# Side-chain swaps in a minibinder against a Caballeronia Ig-like domain

An arginine projects from a β-strand of the target, placing a positive charge beside a valine, a phenylalanine and loops rich in methionine and proline. This site belongs to the cytochrome c-type biogenesis protein H Ig-like domain-containing protein of Caballeronia, and the sequence used may be one domain of it.

Target sequence: MPDLAPYIAQQAQKNIDKTRSIFATGSAASLEVRVRLSPALTQRVRPTDTVFVYALADDGSRMPLAVQRLSANQFPATVYLDDSMSMTPSRRLSDFAHVSIDARVSATGQARPAPGDLTGSSGPVSTKDAGVIEVTIGEFVR

Starting minibinder, 65 residues: DEFRGSIKYPGGNEASFYFDKKTGLYEFLILFKGRRYLFIRDAKDDAAAAKKAEIIFIYVEWELN

This is the structural model for those sequences.
């Protein structure tokens, strides 16, 4: 029997797409993030390990406002997060005055944090005037 | 709908995207842990659609893992 979850996701996306813009307007905000791995953790990370860099709202939600994936061989990396990377249309990066930027190395490639993953956070930053946001991956996810 | 590309992931997972000429929208077929999920999104071109396919895959994995 087909799972109904895909239909629910499809319907939610169709409602979003009704408001789609064909105008050539760019995103309202672009956050420049520099991500590095703590030297103490170099031996724990393979070049092919997946890295996620994502913005979180300060409202308790764990669903990222924007997310980008890269490989550990790109450290140190500069990435940009903007509204084109929104997970949902009602929770865009530009809709929040402050966010936190998290980065995480996943040995399994899974998007959700798991115990044993390596993580770091910028703490709260402005979406309008943050400048270059520095994130050092230096902790373990418990 | 016309196939425009795919991204293969470990474990047999995949994100494929197709362009629907009648609607002007892209269709994204996400194969995750043996199940298929369909999303419809706007994108300005195939390069943007490829990036969106990866973002949608992350979303599926986040929600369903």
């Amino acid at each position: 029997m087909p799972d109904l979850a895909p239909y629910i996701a499809q319907q939610a996306q169709k409602n979003i797409d009704k408001t789609r813009s064909i105008f050539a307007t760019g995103s309202a905000a672009s956050l420049e993030v520099r991500v590095r791995l703590s030297p103490a953790l170099t031996q724990r990370v393979r070049p092919t390990d997946t890295v996620f860099v994502y913005a979180l709202a300060d409202d308790g939600s764990r669903m990222p406002l924007a997310v980008q994936r890269l490989s550990a061989n790109q450290f140190p990396a500069t990435v940009y997060l903007d509204d084109s990377m929104s997970m949902t249309p009602s929770r865009r990066l530009s809709d929040f005055a402050h966010v936190s930027i998290d980065a995480r190395v996943s040995a399994t490639g899974q998007a959700r944090p798991a115990p044993g993953d390596l993580t770091g956070s910028s703490g709260p930053v402005s979406t309008k005037d943050a400048g270059v946001i520095e994130v050092t991956i230096g902790e373990f996810v418990r | 709908d016309e196939f425009r590309g795919s991204i293969k992931y470990p474990g047999g997972n995949e994100a494929s995207f197709y362009f629907d000429k009648k609607t002007g929208l892209y269709e994204f077929l996400i194969l995750f842990k043996g199940r298929r999920y369909l999303f419809i999104r706007d994108a300005k071109d195939d390069a943007a659609a490829a990036k969106k396919a990866e973002i949608i895959f992350i979303y599926v994995e986040w929600e369903l893992n």

The structures and binding effects described here all came from computational prediction, not from experiments at the bench.

The starting binder presented its helix to the site. Its Glu54 formed a salt bridge with target Arg69, its Ile55, Ile58 and Tyr59 covered nonpolar side chains, and its Trp62 lay against the loop holding target Ala111, Arg112 and Pro113. Each design made one or more swaps in the incumbent, the best binder up to that point, and was compared with it.

## Ile58 to Gln, Tyr59 to Ile and Asn65 to Arg

These swaps were predicted to be deleterious, and the complex could not be modelled with confidence. Binder Ile58 had rested on target Phe52 and Val67, Tyr59 had covered target Met63 and Met87, and Asn65 had hydrogen-bonded to target Gln110. A polar amide is probably a poor partner for phenylalanine and valine, although any of the swaps could have been responsible.

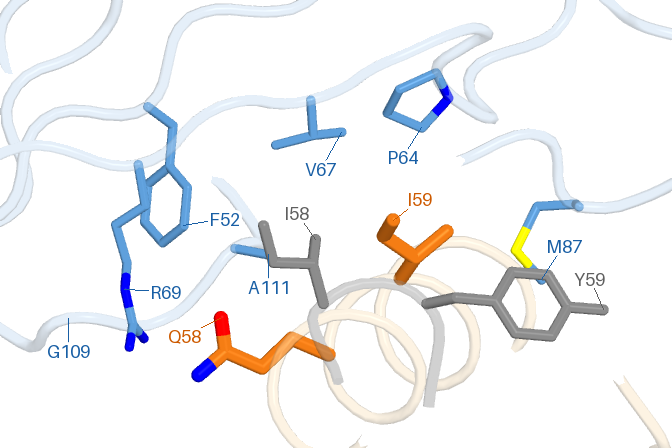
Tyr59 to Ile and Ile58 to Gln near target Phe52, Val67 and Met87, with old side chains gray, new ones orange and target residues blue. Throughout, dashed lines are the polar contacts of just the one model drawn; only those that persist from model to model count as bonds in the text.

## Tyr59 to Ile and Trp62 to Gln

Predicted affinity was lower, again without a reliable placement for the binder. Its Trp62 had touched target Tyr54, Pro64, Ala111, Arg112 and Pro113, and its backbone had hydrogen-bonded to that arginine. Removing both aromatic rings plausibly left too little surface to cover the target's loops.

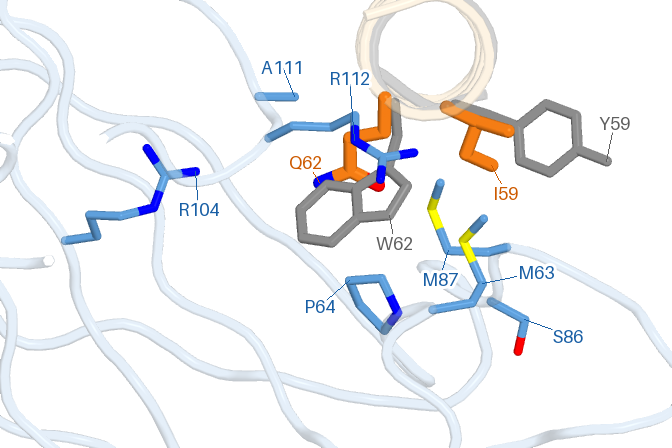
Trp62 to Gln and Tyr59 to Ile, laid onto the incumbent's pose, near target Met63, Pro64, Met87 and Arg112.

## Glu54 to Asp

This design was predicted to bind far more tightly and became the incumbent. Aspartate, one methylene shorter than glutamate, kept the salt bridge to target Arg69. The binder shifted, and its Ile58 now touched that arginine too. The shorter, less flexible acid may have held the charge pair in a geometry that let the helix settle more snugly.

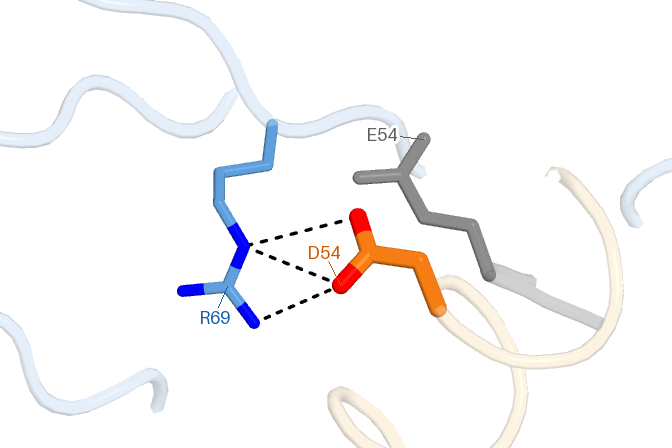
Glu54 to Asp beside target Arg69.

## Ile58 to Val, Trp62 to Pro and Leu64 to Val

The predicted effect was strongly negative, and no dependable pose emerged. Valine shortened the binder side chain that had spanned target Phe52, Val67 and Arg69, and Leu64 had touched target Leu4. Proline removed the tryptophan ring and, lacking an amide hydrogen, may also have distorted the helix.

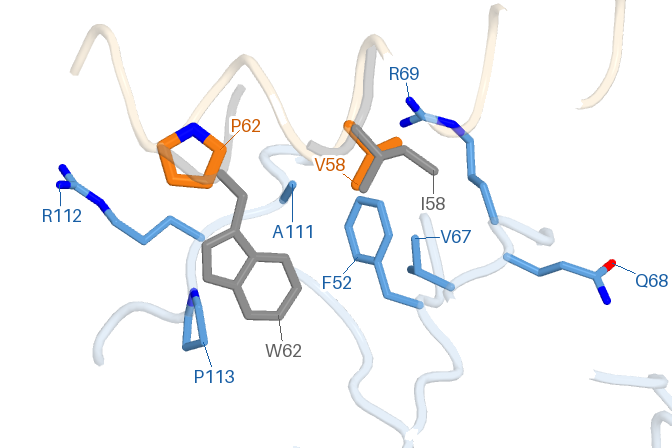
Trp62 to Pro and Ile58 to Val, laid onto the incumbent's pose, near target Phe52, Val67, Arg112 and Pro113.

## Ile40 to Thr and Glu61 to Gln

The pair was predicted to be beneficial, and both swaps were carried forward. Binder Gln61 still lay against target Gln110 and Ala111 and added a hydrogen bond to the alanine's backbone. An amide can donate such a bond, whereas a carboxylate cannot. Binder position 40 only exchanged a faint contact with target Gln11 for one with Asp17.

As the pose shifted, binder Ile55 reached target Val67 and Met87, and binder Arg41 reached target Pro89. Binder Phe39 left target Met87, and binder Arg41 and Tyr59 lost hydrogen bonds to the target's backbone. The new amide bond is an attractive explanation, but neither swap was tested alone.

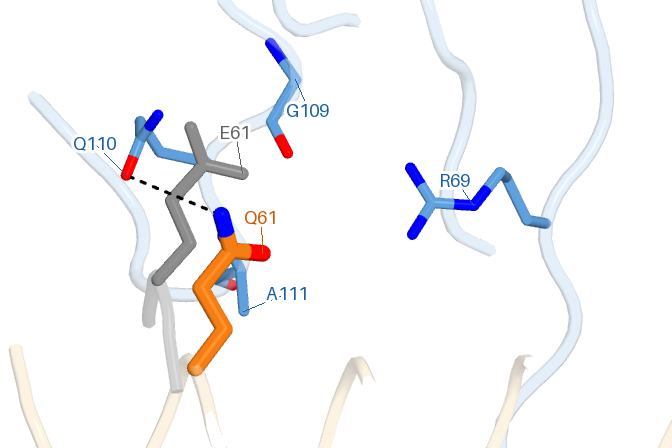
Glu61 to Gln beside target Gly109, Gln110 and Ala111.

## Asp54 to Ser and Ile58 to Met

Predicted affinity fell sharply, and the binder's position became uncertain. Serine could not supply the negative charge that had paired with target Arg69. Methionine kept binder position 58 nonpolar, but its flexible chain may have fitted target Phe52 and Val67 less well than branched isoleucine.

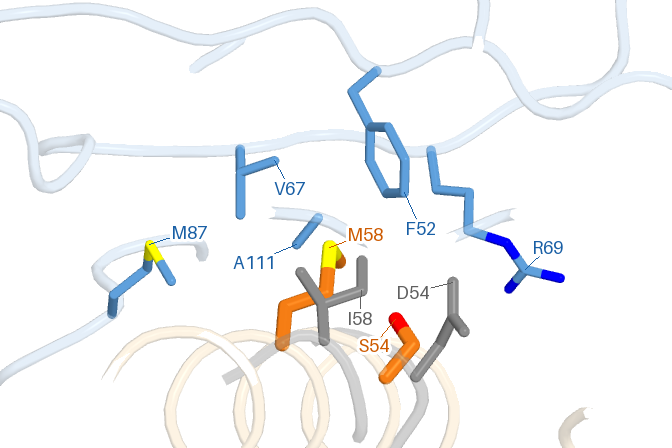
Ile58 to Met and Asp54 to Ser near target Phe52, Val67 and Arg69.

## Asp1 to Gln, Arg41 to Phe and Leu64 to Phe

The binder was predicted to bind much more weakly, and it adopted a different pose. Its Arg41 had rested on target Pro89, whereas Phe41 met target Phe23. Neither Gln1 nor Phe64 held a lasting contact. The new ring at position 41 may have favored a competing, poorer arrangement.

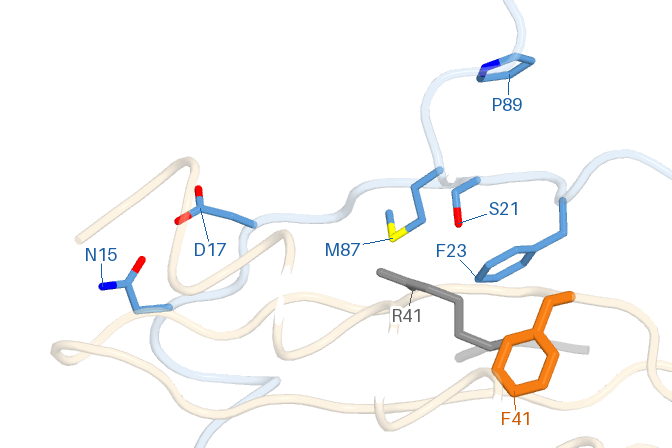
Arg41 to Phe among target Phe23, Met87 and Pro89.

## Glu2 to Lys

This charge reversal was predicted to be neutral, and the incumbent stayed. The pose shifted, but neither side chain, on the binder's first strand, consistently reached the target. That probably explains why the sign of the charge mattered so little.

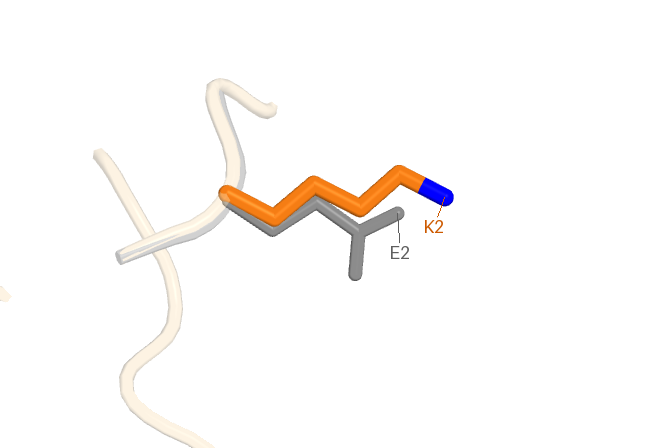
Glu2 to Lys, with the old binder laid onto the new pose and no target residue close enough to draw.

## Ile55 to Leu, Glu63 to Ser and Leu64 to Gln

These swaps were predicted to be strongly deleterious. Binder Leu55 kept target Val67 and Met85 but lost Met87, Ser63 only grazed target Met63, and position 64 remained out of contact. Binder Trp62 rearranged its contacts, while binder Lys52 and Asn65 lost their hydrogen bonds to target Ser84 and Gln110. Leucine branches differently from isoleucine, so shape may have contributed.

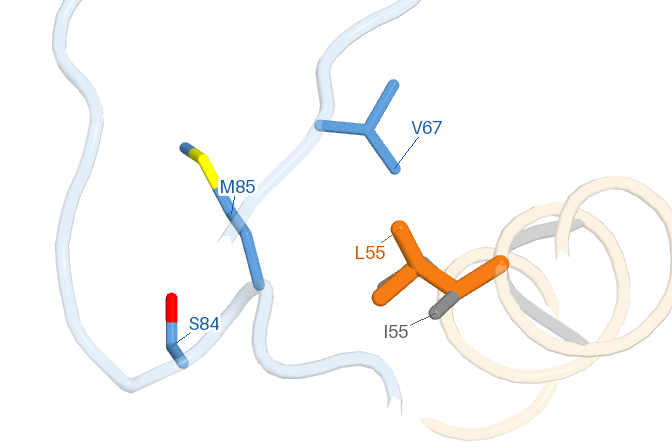
Ile55 to Leu near target Val67, Ser84 and Met85, with the old binder laid onto the new pose.

## Glu2 to Leu and Arg36 to Phe

The predicted effect was negative. Neither new side chain engaged the target, though binder Arg36 had brushed target Tyr7. In the shifted pose, binder Ile55 lost target Val67 and Met87, and binder Arg41 traded target Pro89 for a hydrogen bond to the Met87 backbone. The cost therefore seemed indirect.

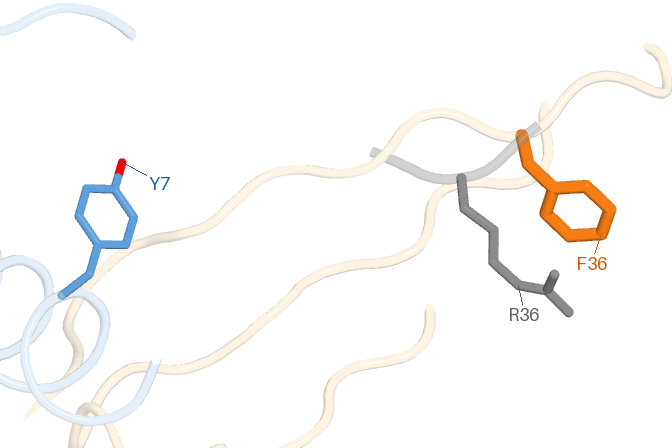
Arg36 to Phe near target Tyr7.

## Tyr37 to Phe

Predicted affinity was essentially unchanged, and the swap was not kept. Binder Tyr37 had lain against target Ala9 and Ala12, and phenylalanine, lacking the hydroxyl, made no persistent contact. That peripheral patch apparently contributed little.

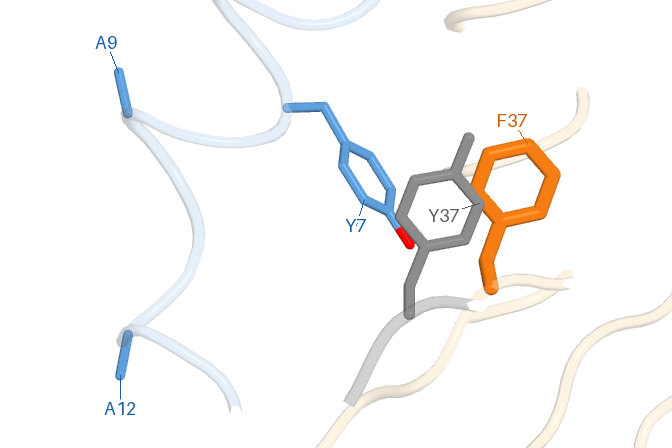
Tyr37 to Phe near target Tyr7, Ala9 and Ala12.

## Glu2 to Trp, Asp54 to Arg and Asn65 to Glu

Predicted affinity was far lower. Binder Arg54 lost contact with target Arg69, as expected of like charges, and Trp2 found no partner. Binder Glu65 hydrogen-bonded to the backbone of target Ala111 and Arg112, but binder Ile55 and Tyr59 slipped off target Met87 and Thr88, respectively. The broken salt bridge probably outweighed the new bonds.

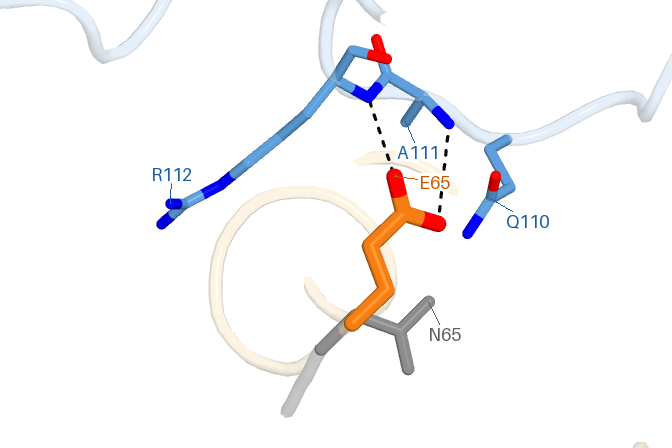
Asn65 to Glu beside target Gln110, Ala111 and Arg112.

## Ile55 to Tyr and Trp62 to Glu

This design was predicted to bind far more weakly and could not be placed reliably. Tyrosine may have been too bulky for the space binder Ile55 had filled among target Val67, Met85 and Met87. Glutamate put a charge where the tryptophan ring had covered largely nonpolar surface, including target Pro64 and Pro113.

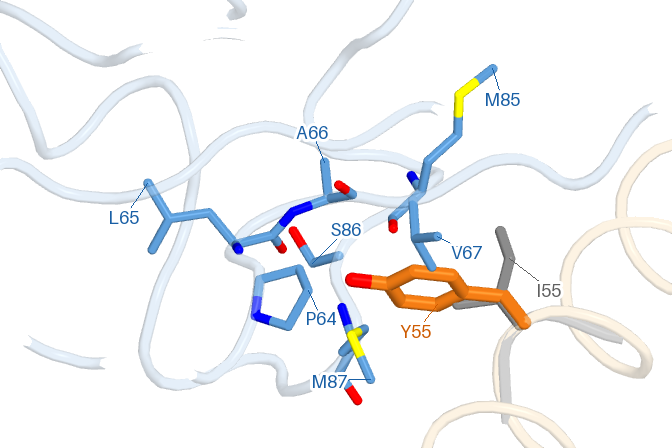
Ile55 to Tyr, laid onto the incumbent's pose, among target Val67, Met85 and Met87.

## Asp1 to Phe, Arg36 to Phe and Asp42 to Gln

The combination was predicted to be deleterious. Binder Phe36 rested on target Tyr7, binder Leu38 and Phe39 gained target Ile8 and Asp17, and positions 1 and 42 made only glancing contacts. These contacts did not explain the loss, but they showed that touching more of the target need not improve a prediction.

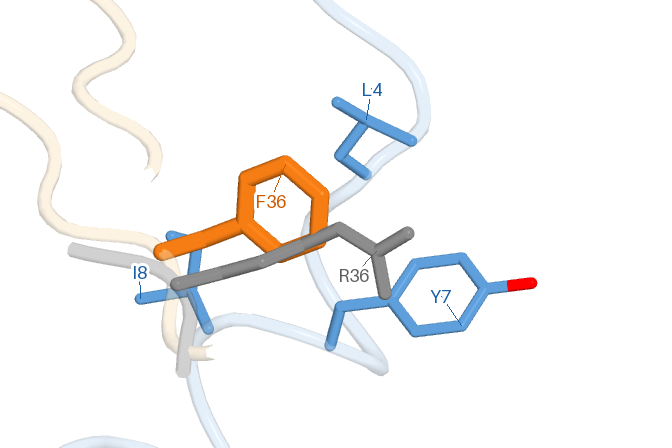
Arg36 to Phe near target Leu4, Tyr7 and Ile8.

## Lys52 to Ile

The predicted effect was negligible, so lysine stayed. Isoleucine could not reproduce the binder's hydrogen bond to the backbone of target Ser84, but binder Arg41 gained one to the backbone of target Met87. Either the lost bond was worth little or the new one offset it.

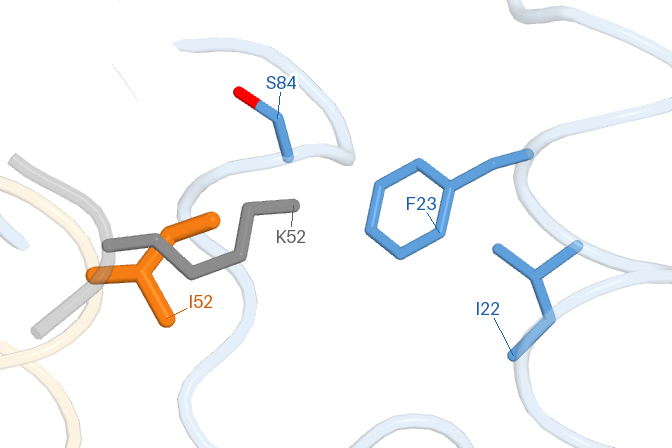
Lys52 to Ile near target Ile22, Phe23 and Ser84.

## Phe57 to His

This single swap was predicted to be strongly deleterious. Both rings merely skimmed target Arg69. The pose shifted, with binder Trp62 gaining target Tyr54 and binder Asn65 losing its hydrogen bond to target Gln110. Such modest changes hardly accounted for the drop. Phenylalanine may have supported the helix within the binder in a way that polar histidine could not.

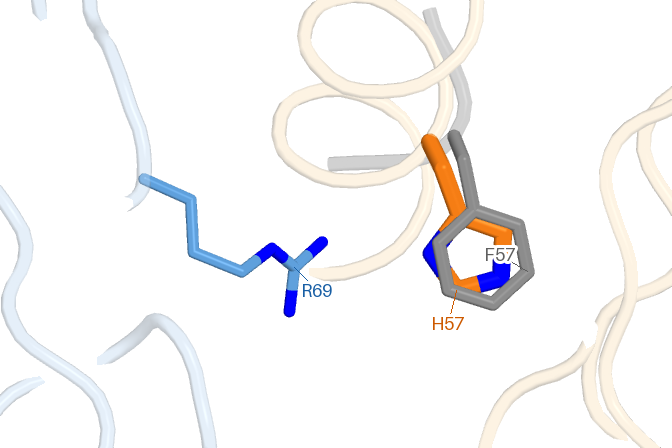
Phe57 to His near target Arg69.

## Leu38 to Pro, Ile56 to Leu and Glu63 to Lys

Predicted affinity was higher, and this design became the incumbent. Binder Pro38 stayed clear of the target, Leu56 gained a light touch on target Met87, and Lys63 had less contact with target Met63 than glutamate had. The contacts offered no clear explanation for the gain, and no single swap could be credited.

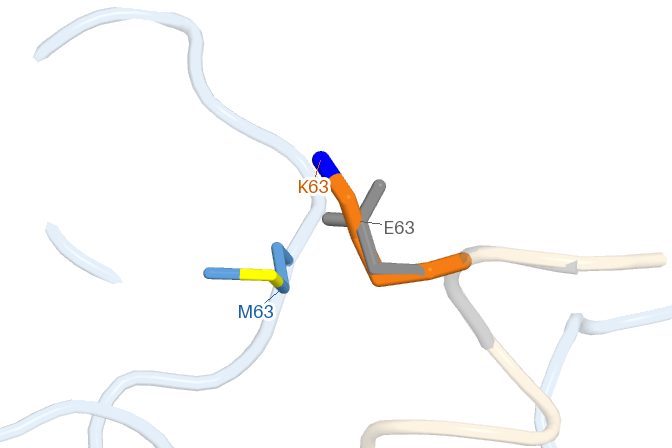
Glu63 to Lys near target Met63, with the old binder laid onto the new pose.

## Arg4 to Lys and Tyr59 to Glu

The binder was predicted to bind more weakly. Its position 4 lay off the interface with either residue. Binder Glu59 retained target Met63 and Met87 but lost Thr88, while binder Lys63 moved onto target Met63. A carboxylate between methionines is probably a poor substitute for an aromatic ring.

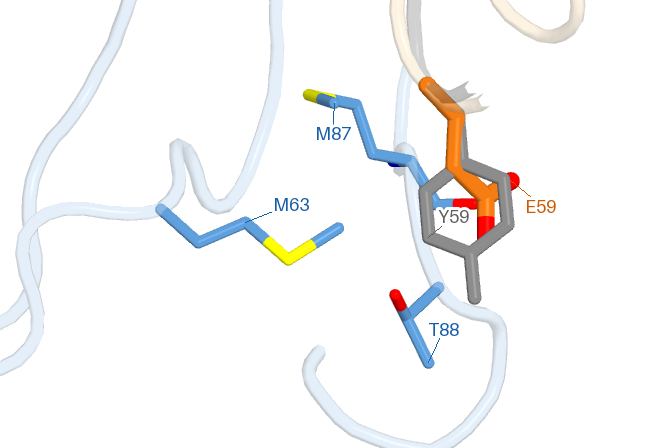
Tyr59 to Glu near target Met63, Met87 and Thr88, with the old binder laid onto the new pose.

## The resulting binder

The best design carried Leu38 to Pro, Ile40 to Thr, Glu54 to Asp, Ile56 to Leu, Glu61 to Gln and Glu63 to Lys. Its interface was modelled confidently, and its predicted affinity was far higher than that of the starting binder.

Final sequence: DEFRGSIKYPGGNEASFYFDKKTGLYEFLILFKGRRYPFTRDAKDDAAAAKKADILFIYVQWKLN

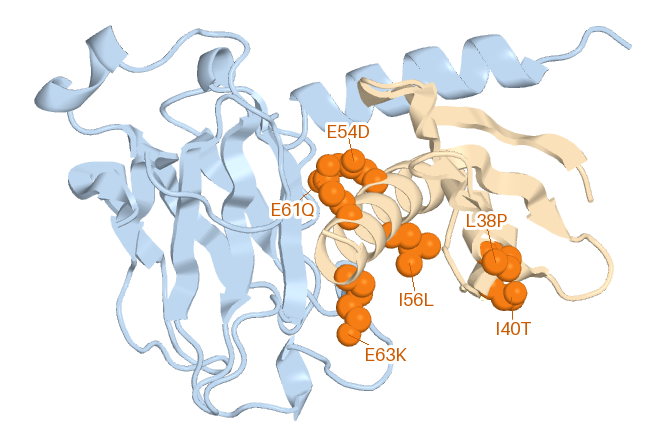
The whole final complex, with the target pale blue, the binder pale orange and side chains that differ from the start as orange spheres.

## What this target wants

The predictions favor a helix with a short acid at position 54, paired with target Arg69. Beside it they favor isoleucines at binder position 55, against target Val67, Met85 and Met87, and at 58, against target Phe52, Val67 and Arg69. Binder Tyr59 should cover target Met63 and Met87, and binder Trp62 should lie between target Pro64 and the Ala111 to Pro113 loop. Every design that replaced any of these four hydrophobic residues fared worse, though always with other swaps present.

At the edge, the best design used amides at binder positions 61 and 65 to hydrogen-bond with target Ala111 and Gln110, and kept Arg41 against target Pro89. Binder Phe57 appeared important despite its slight contact, whereas positions 2, 37 and 52 each tolerated a lone swap. The predictions argue against losing or reversing the charge at 54, putting polar groups or proline on the helix's hydrophobic face, and adding phenylalanines at 36 or 41 on the binder's strand.